The target is an acetyltransferase (GNAT) domain protein from Calidithermus.

Target sequence: MKLSSLPSYIQIKVMPAGKVPLLLRWQLWWWKKRTFRLDMRLAPAQWYILAFVEGSLVSVLEIVRRRGSVGGDSLTLGLLGGVITAPRWRGRGYGSALLKHAAGFICDEMGCDFGLLFCGEGLVAFYERLGWQLVPNAYVYDQPRGKTEGHLKLMVFPCRGQGFPQGLVDLEGLPL

Starting minibinder sequence: NNDDELYKGYTKEERLEQNVITVRNIVDGPKDAIAESDDEEWVAEVKDGLAVAEAVLAILQAALAETRAEQ

Modelled complex:
Amino acid sequence: MKLSSLPSYIQIKVMPAGKVPLLLRWQLWWWKKRTFRLDMRLAPAQWYILAFVEGSLVSVLEIVRRRGSVGGDSLTLGLLGGVITAPRWRGRGYGSALLKHAAGFICDEMGCDFGLLFCGEGLVAFYERLGWQLVPNAYVYDQPRGKTEGHLKLMVFPCRGQGFPQGLVDLEGLPL
Amino acid sequence: NNDDELYKGYTKEERLEQNVITVRNIVDGPKDAIAESDDEEWVAEVKDGLAVAEAVLAILQAALAETRAEQ
């Protein structure tokens, strides 16, 4: 079914990053460059989840599946980041729909124990309405200069309704 | 080629139409951010990329018009 032939309804696609067409990768690169001006190294996306309306990309997010640890115990984590909704399409529920789809993909298709994301305080209530839980755990991730403590709020999605363990979260890799 | 999954079953015309949509979004998307930024190095880099995107858009639009004329 053609992306541009859909009426005003959203069309959500999950794609391995290596299978995204070249021109669409170019669009994604521009969106990330103009949206995020972080002075830190990020993990490359393994999957994109893309939302289209009438052939136009309206929202995207990135997913990385990785083993990490909490309190020394190994877990399979679905990192979620790079959430962008085009300004003219904001406030229409497209980001929420994409995030609900992403939680399902992380838990059901990727077999993760938890989804993880980082956000500012102002977005905690938004993610809580989507089933994410704020946790008080300190967390660290890798950077070229060594392990670095994160300062954003850590939110988790329990894929099987399980409680999040206590202890230090180590992403054992670059953040997303 | 990476079109296999996303554009499966598209004709040549349909792939060109979608490619025009994609590049038009690259061309149109950064304009407000450019106007609001005071980072001159970033603005210059974005403008250089925008000029390339505009050239690609013109090429795709011409190819689409030619493909439509053949039908």

All structures and binding outcomes described here come from computation, and none has been measured.

The first step, N25E/K31E, comes out far behind the starting design in the prediction. In the binder's second helix, N25 hydrogen-bonds to target S56, while K31 makes no lasting contact. The variant has no reliably modelled binding position. A longer side chain at 25 may fit poorly, but the charge reversal at 31 could also contribute. The starting design remains the parent sequence.

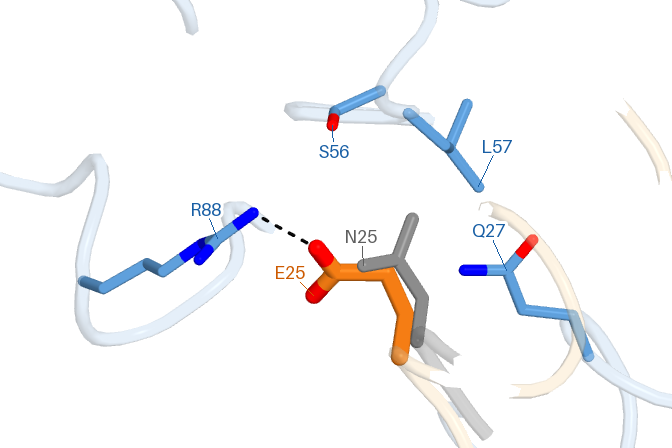
Binder swap N25E near target Q27, S56, L57 and R88, with the old side chain gray, the new one orange and target residues blue. These views use one predicted model apiece and draw its polar contacts as dashes; a bond that most other predictions lack is treated as absent in the text.

With L6Q/Q18I, the modelled interface deteriorates sharply, leaving no dependable complex. Binder L6, in the first helix, lies against target L3, K13, M15 and P21. Binder Q18, in the second, touches target L3 and hydrogen-bonds to the backbone of G55. One swap puts an amide on a largely nonpolar patch and the other removes a hydrogen-bonding group, so either could be responsible.

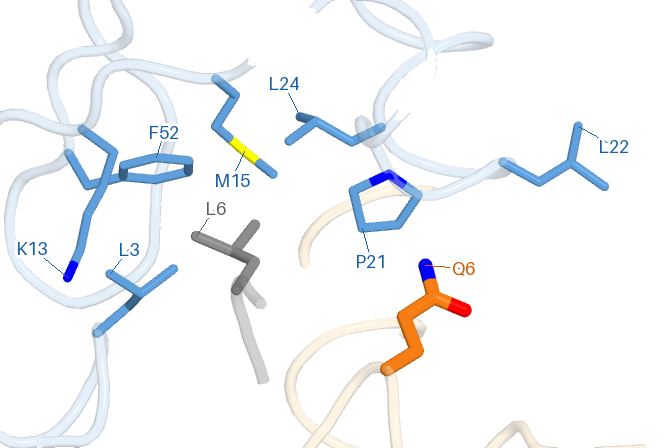
L6Q, laid onto the earlier design's pose, near target L3, K13, M15 and P21.

Next, N25D comes out far ahead in the prediction. Where the binder's asparagine bonded to target S56, aspartate rests against Q27 and hydrogen-bonds to both Q27 and W31. A carboxylate is a strong acceptor, which probably suits the NH donors of these side chains. Elsewhere, binder N2, G9 and Q18 gain contacts with target V20, K2 and G55 respectively, while binder W42 leaves target R34. The N25D design becomes the parent sequence.

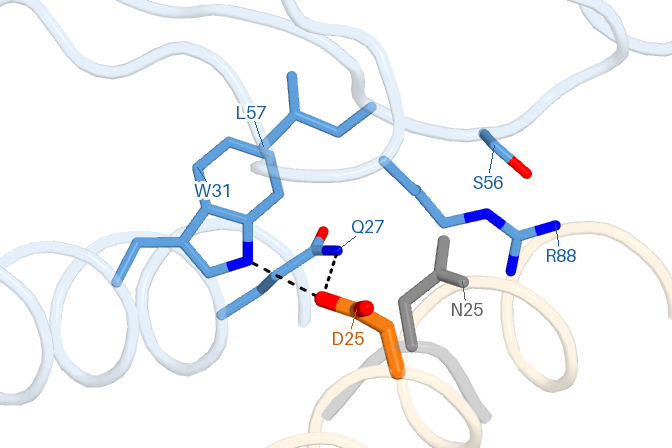
N25D among target Q27, W31, S56, L57 and R88.

The swap Y10M falls behind the parent sequence in the prediction. From the loop after the binder's first helix, Y10 leans on target K2 and hydrogen-bonds to the backbone of L3. Methionine, lacking both ring and hydroxyl, keeps neither interaction. Binder G9 and E14 also lose contacts with K2, suggesting that tyrosine helps position this loop.

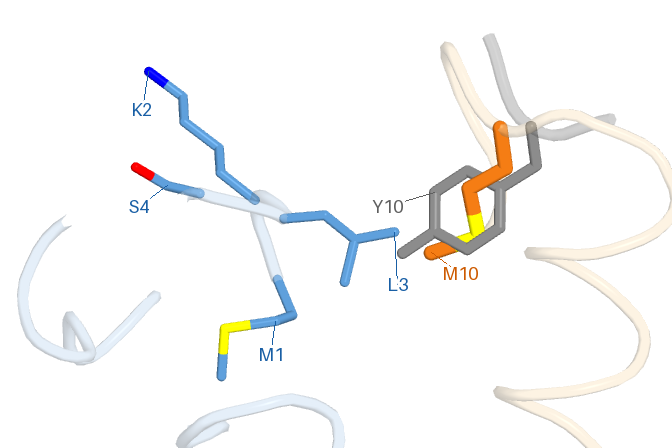
Y10M beside target M1, K2, L3 and S4.

A53I makes the modelled interface deteriorate greatly. Alanine in the binder's third helix sits against target W26, and isoleucine reaches W29 as well. Binder W42 and V46 gain contacts with target K33, but binder L6 loses K13 and M15, and binder N2 loses V20. The added bulk may tilt the binder, trading a local gain for a poorer fit at the first helix.

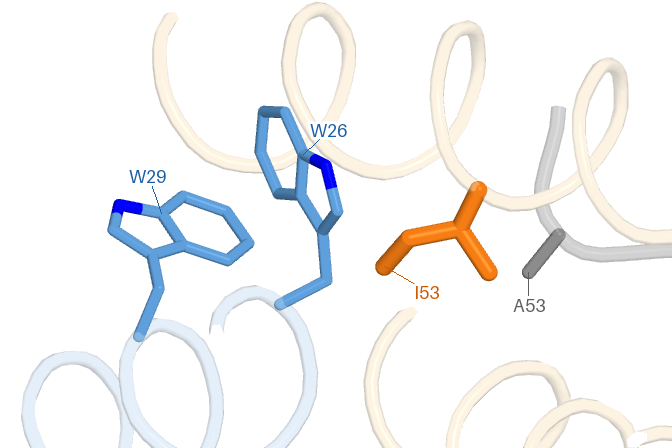
A53I next to target W26 and W29.

In the next step, D25L finishes far behind in the prediction, and the binder cannot be placed with confidence. Leucine is shaped much like aspartate but cannot make its hydrogen bonds to target Q27 and W31. This site therefore appears to need a polar tip on the side chain.

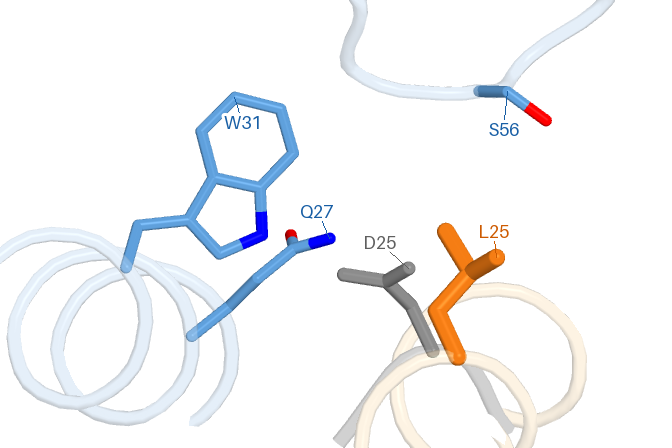
D25L, laid onto the earlier design's pose, near target Q27, W31 and S56.

For E5Q/E14N, the modelled interface deteriorates severely, and no reliable complex emerges. Binder E5, in the first helix, only grazes target K19, whereas E14, in the second, forms a salt bridge with target K2. Both swaps remove negative charge near a target lysine. Weaker electrostatic attraction is a plausible cause, though the effects cannot be separated.

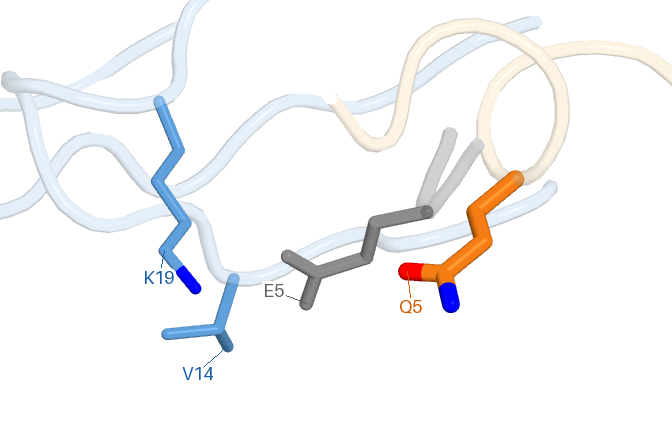
E5Q near target V14 and K19.

D25E/I26F comes out far behind the parent sequence in the prediction, with its binding position uncertain. Glutamate keeps the charge of binder D25 but lengthens the side chain that bonds to target Q27 and W31. Phenylalanine puts a broad ring where binder I26 nestles against target W26 and Q27. Either enlargement might crowd this stretch of the second helix.

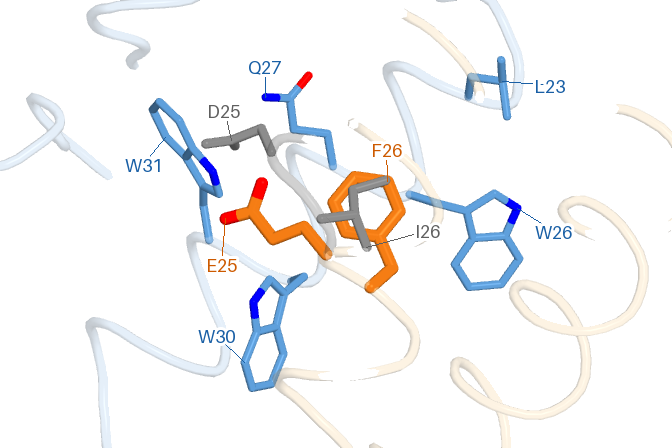
I26F and D25E with target L23, W26, Q27, W30 and W31.

With Y10I/I26V, the modelled interface deteriorates substantially. At binder position 10, isoleucine gives up tyrosine's hold on target K2 and L3. At 26, valine still meets target W26 and Q27, though with one carbon less to bury. Binder N2, L6 and G9 lose contacts with target V20, K13 and K2 respectively. A looser loop, a less complete fit at 26, or both could explain the result.

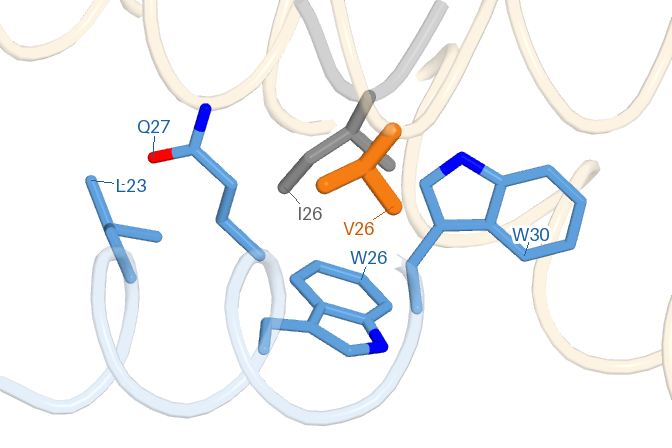
I26V facing target L23, W26, Q27 and W30.

The single swap Q18Y lands far behind in the prediction. Tyrosine still touches target G55, but lacks glutamine's hydrogen bond to that backbone and its contact with L3. Although binder I21 gains target S56, binder L6, Y7 and G9 lose K13, P21 and K2 respectively. The flexible amide seems to fit this target loop in a way that a rigid ring cannot.

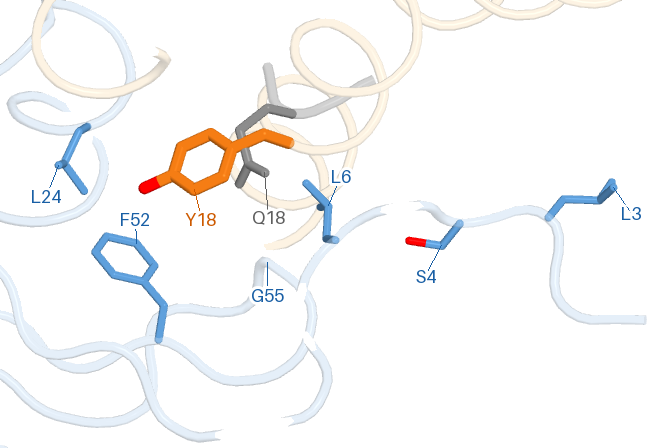
Q18Y near target L3, F52 and G55.

Under Q18Y/T22Y, the modelled interface deteriorates sharply and no credible arrangement is found. Besides replacing the amide that bonds to target G55, this step puts a large ring in the binder's second helix where the compact T22 meets target L23 and Q27. Since Q18Y is already costly alone, the pair says little about position 22.

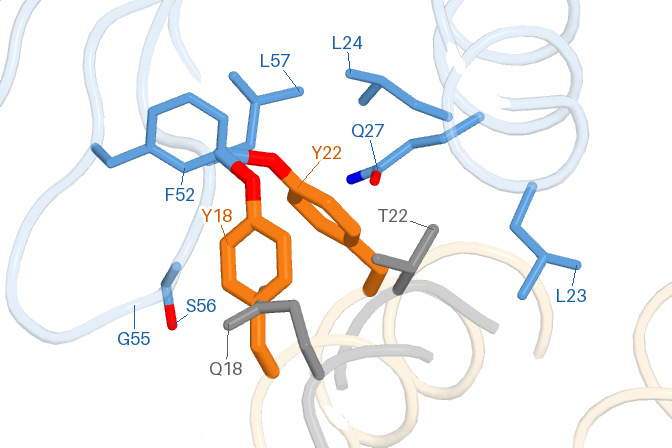
T22Y and Q18Y near target L23, L24, Q27, F52 and G55.

Y10L/W42F comes out about level in the prediction, and the parent sequence is retained. Leucine loses the contacts of binder Y10 with target K2 and L3. In the binder's third helix, W42 lies against target W30 and R37, whereas phenylalanine merely brushes K33. The binder shifts, and its N2 and G9 lose contacts too. These losses do not explain the unchanged outcome, which suggests that neither original ring is indispensable.

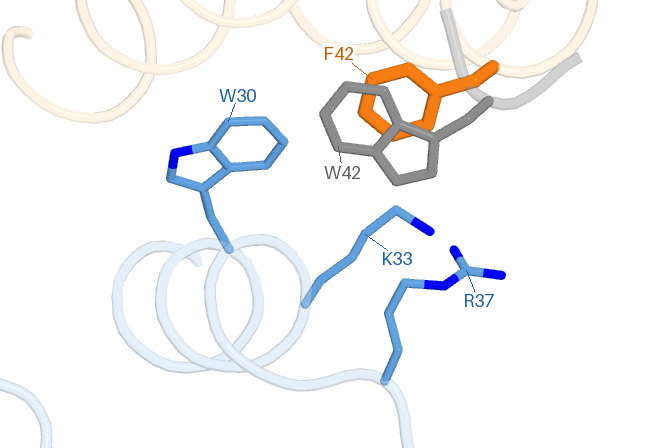
W42F near target W30, K33 and R37.

The pair T22Y/D39E trails far behind in the prediction. At binder position 22, tyrosine keeps target L23 but exchanges Q27 for L24. In a binder loop, E39 forms a salt bridge with target R37, which D39 scarcely reached. Binder W42 gains target K33, while binder G9 and Y10 lose K2 and binder N2 loses V20. The bulky ring may unseat the second helix, but neither swap is tested alone, and the new salt bridge is not enough to make the pair favorable.

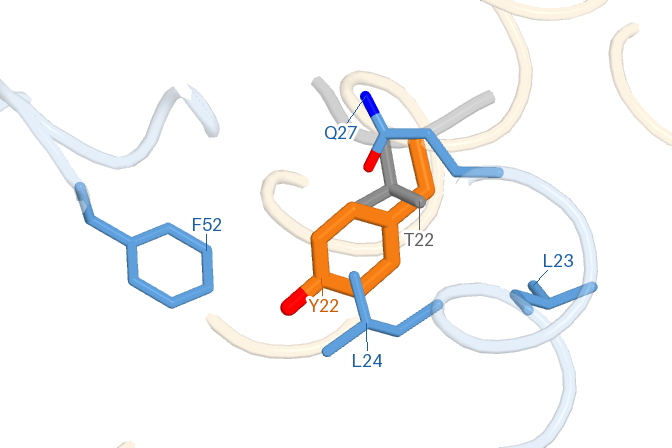
T22Y among target L23, L24, Q27 and F52.

I21Q causes a large deterioration of the modelled interface, with no trustworthy placement of the binder. From the second helix, I21 lies against target G55. Glycine leaves its backbone exposed, and a nonpolar side chain may cover it better than glutamine, which is more flexible and costlier to remove from water.

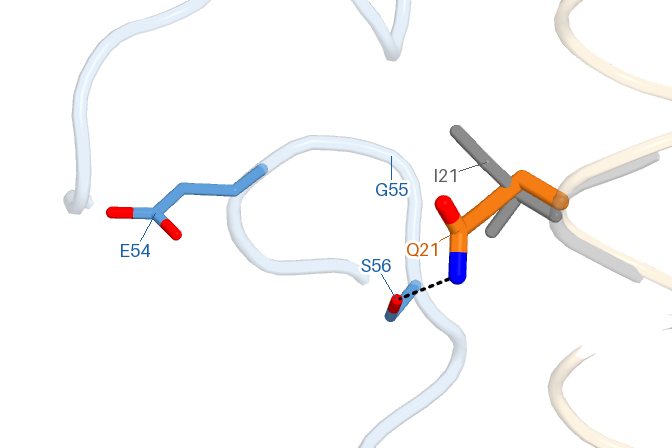
I21Q beside target E54, G55 and S56.

With K8P/P30Y, the modelled interface improves. Binder loop position 8 has no persistent target contact as either lysine or proline. In the second helix, P30 touches target W30, while tyrosine lies against both W26 and W30 and hydrogen-bonds to W26. Binder D25 gains a hydrogen bond to target S56, binder E36 a salt bridge with R34, and binder W42 a contact with K33. Binder N2 loses target V20, and binder G9 and Y10 lose K2. The ring's fit against the tryptophans is a likely source of the gain, though moving a proline from helix to loop may also help, and neither swap is isolated. Both are carried forward.

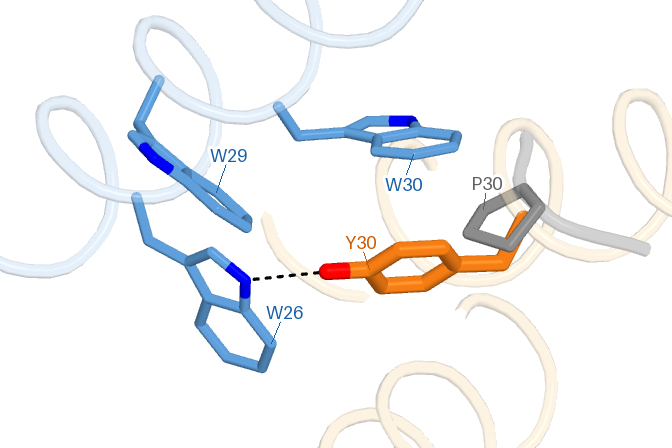
P30Y beside target W26, W29 and W30.

The best design overall combines K8P/N25D/P30Y. It comes out far ahead of the start in the prediction, and its interface is modelled with confidence.

Final sequence: NNDDELYPGYTKEERLEQNVITVRDIVDGYKDAIAESDDEEWVAEVKDGLAVAEAVLAILQAALAETRAEQ

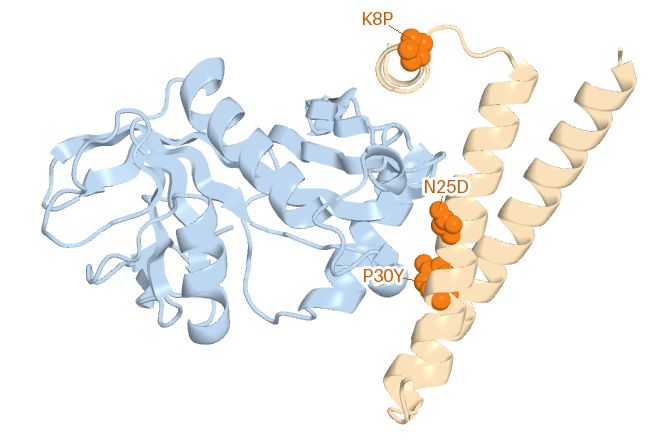
The final complex, with the target pale blue, the binder pale orange and side chains that differ from the start as orange spheres.

The predictions favor a binder that covers the target helix bearing L23, W26, Q27 and W30 with closely fitted side chains. These are compact T22 and V23, aliphatic I26, V46 and V56, a small alanine at 53 and, in the company of P8, tyrosine at 30. Binder L6 supplies a nonpolar anchor against target K13, M15, P21 and F52. At target G55, the favored partners are a hydrogen-bonding glutamine at binder position 18 and, as tested before K8P/P30Y, isoleucine at 21. Position 25 does best with aspartate, a short acceptor whose partner is target S56 in the final model and Q27 and W31 earlier. Binder E36 and E45 pair with target R34 and K33, while Y10 and W42 appear more negotiable.

The predictions disfavor extra bulk at binder position 53, a ring at 18, a nonpolar side chain at 25, glutamine at 21 and methionine at 10. Evidence from paired swaps also argues, less firmly, against enlarging 22, 25 or 26, making 6 polar, or neutralizing 5 and 14 together.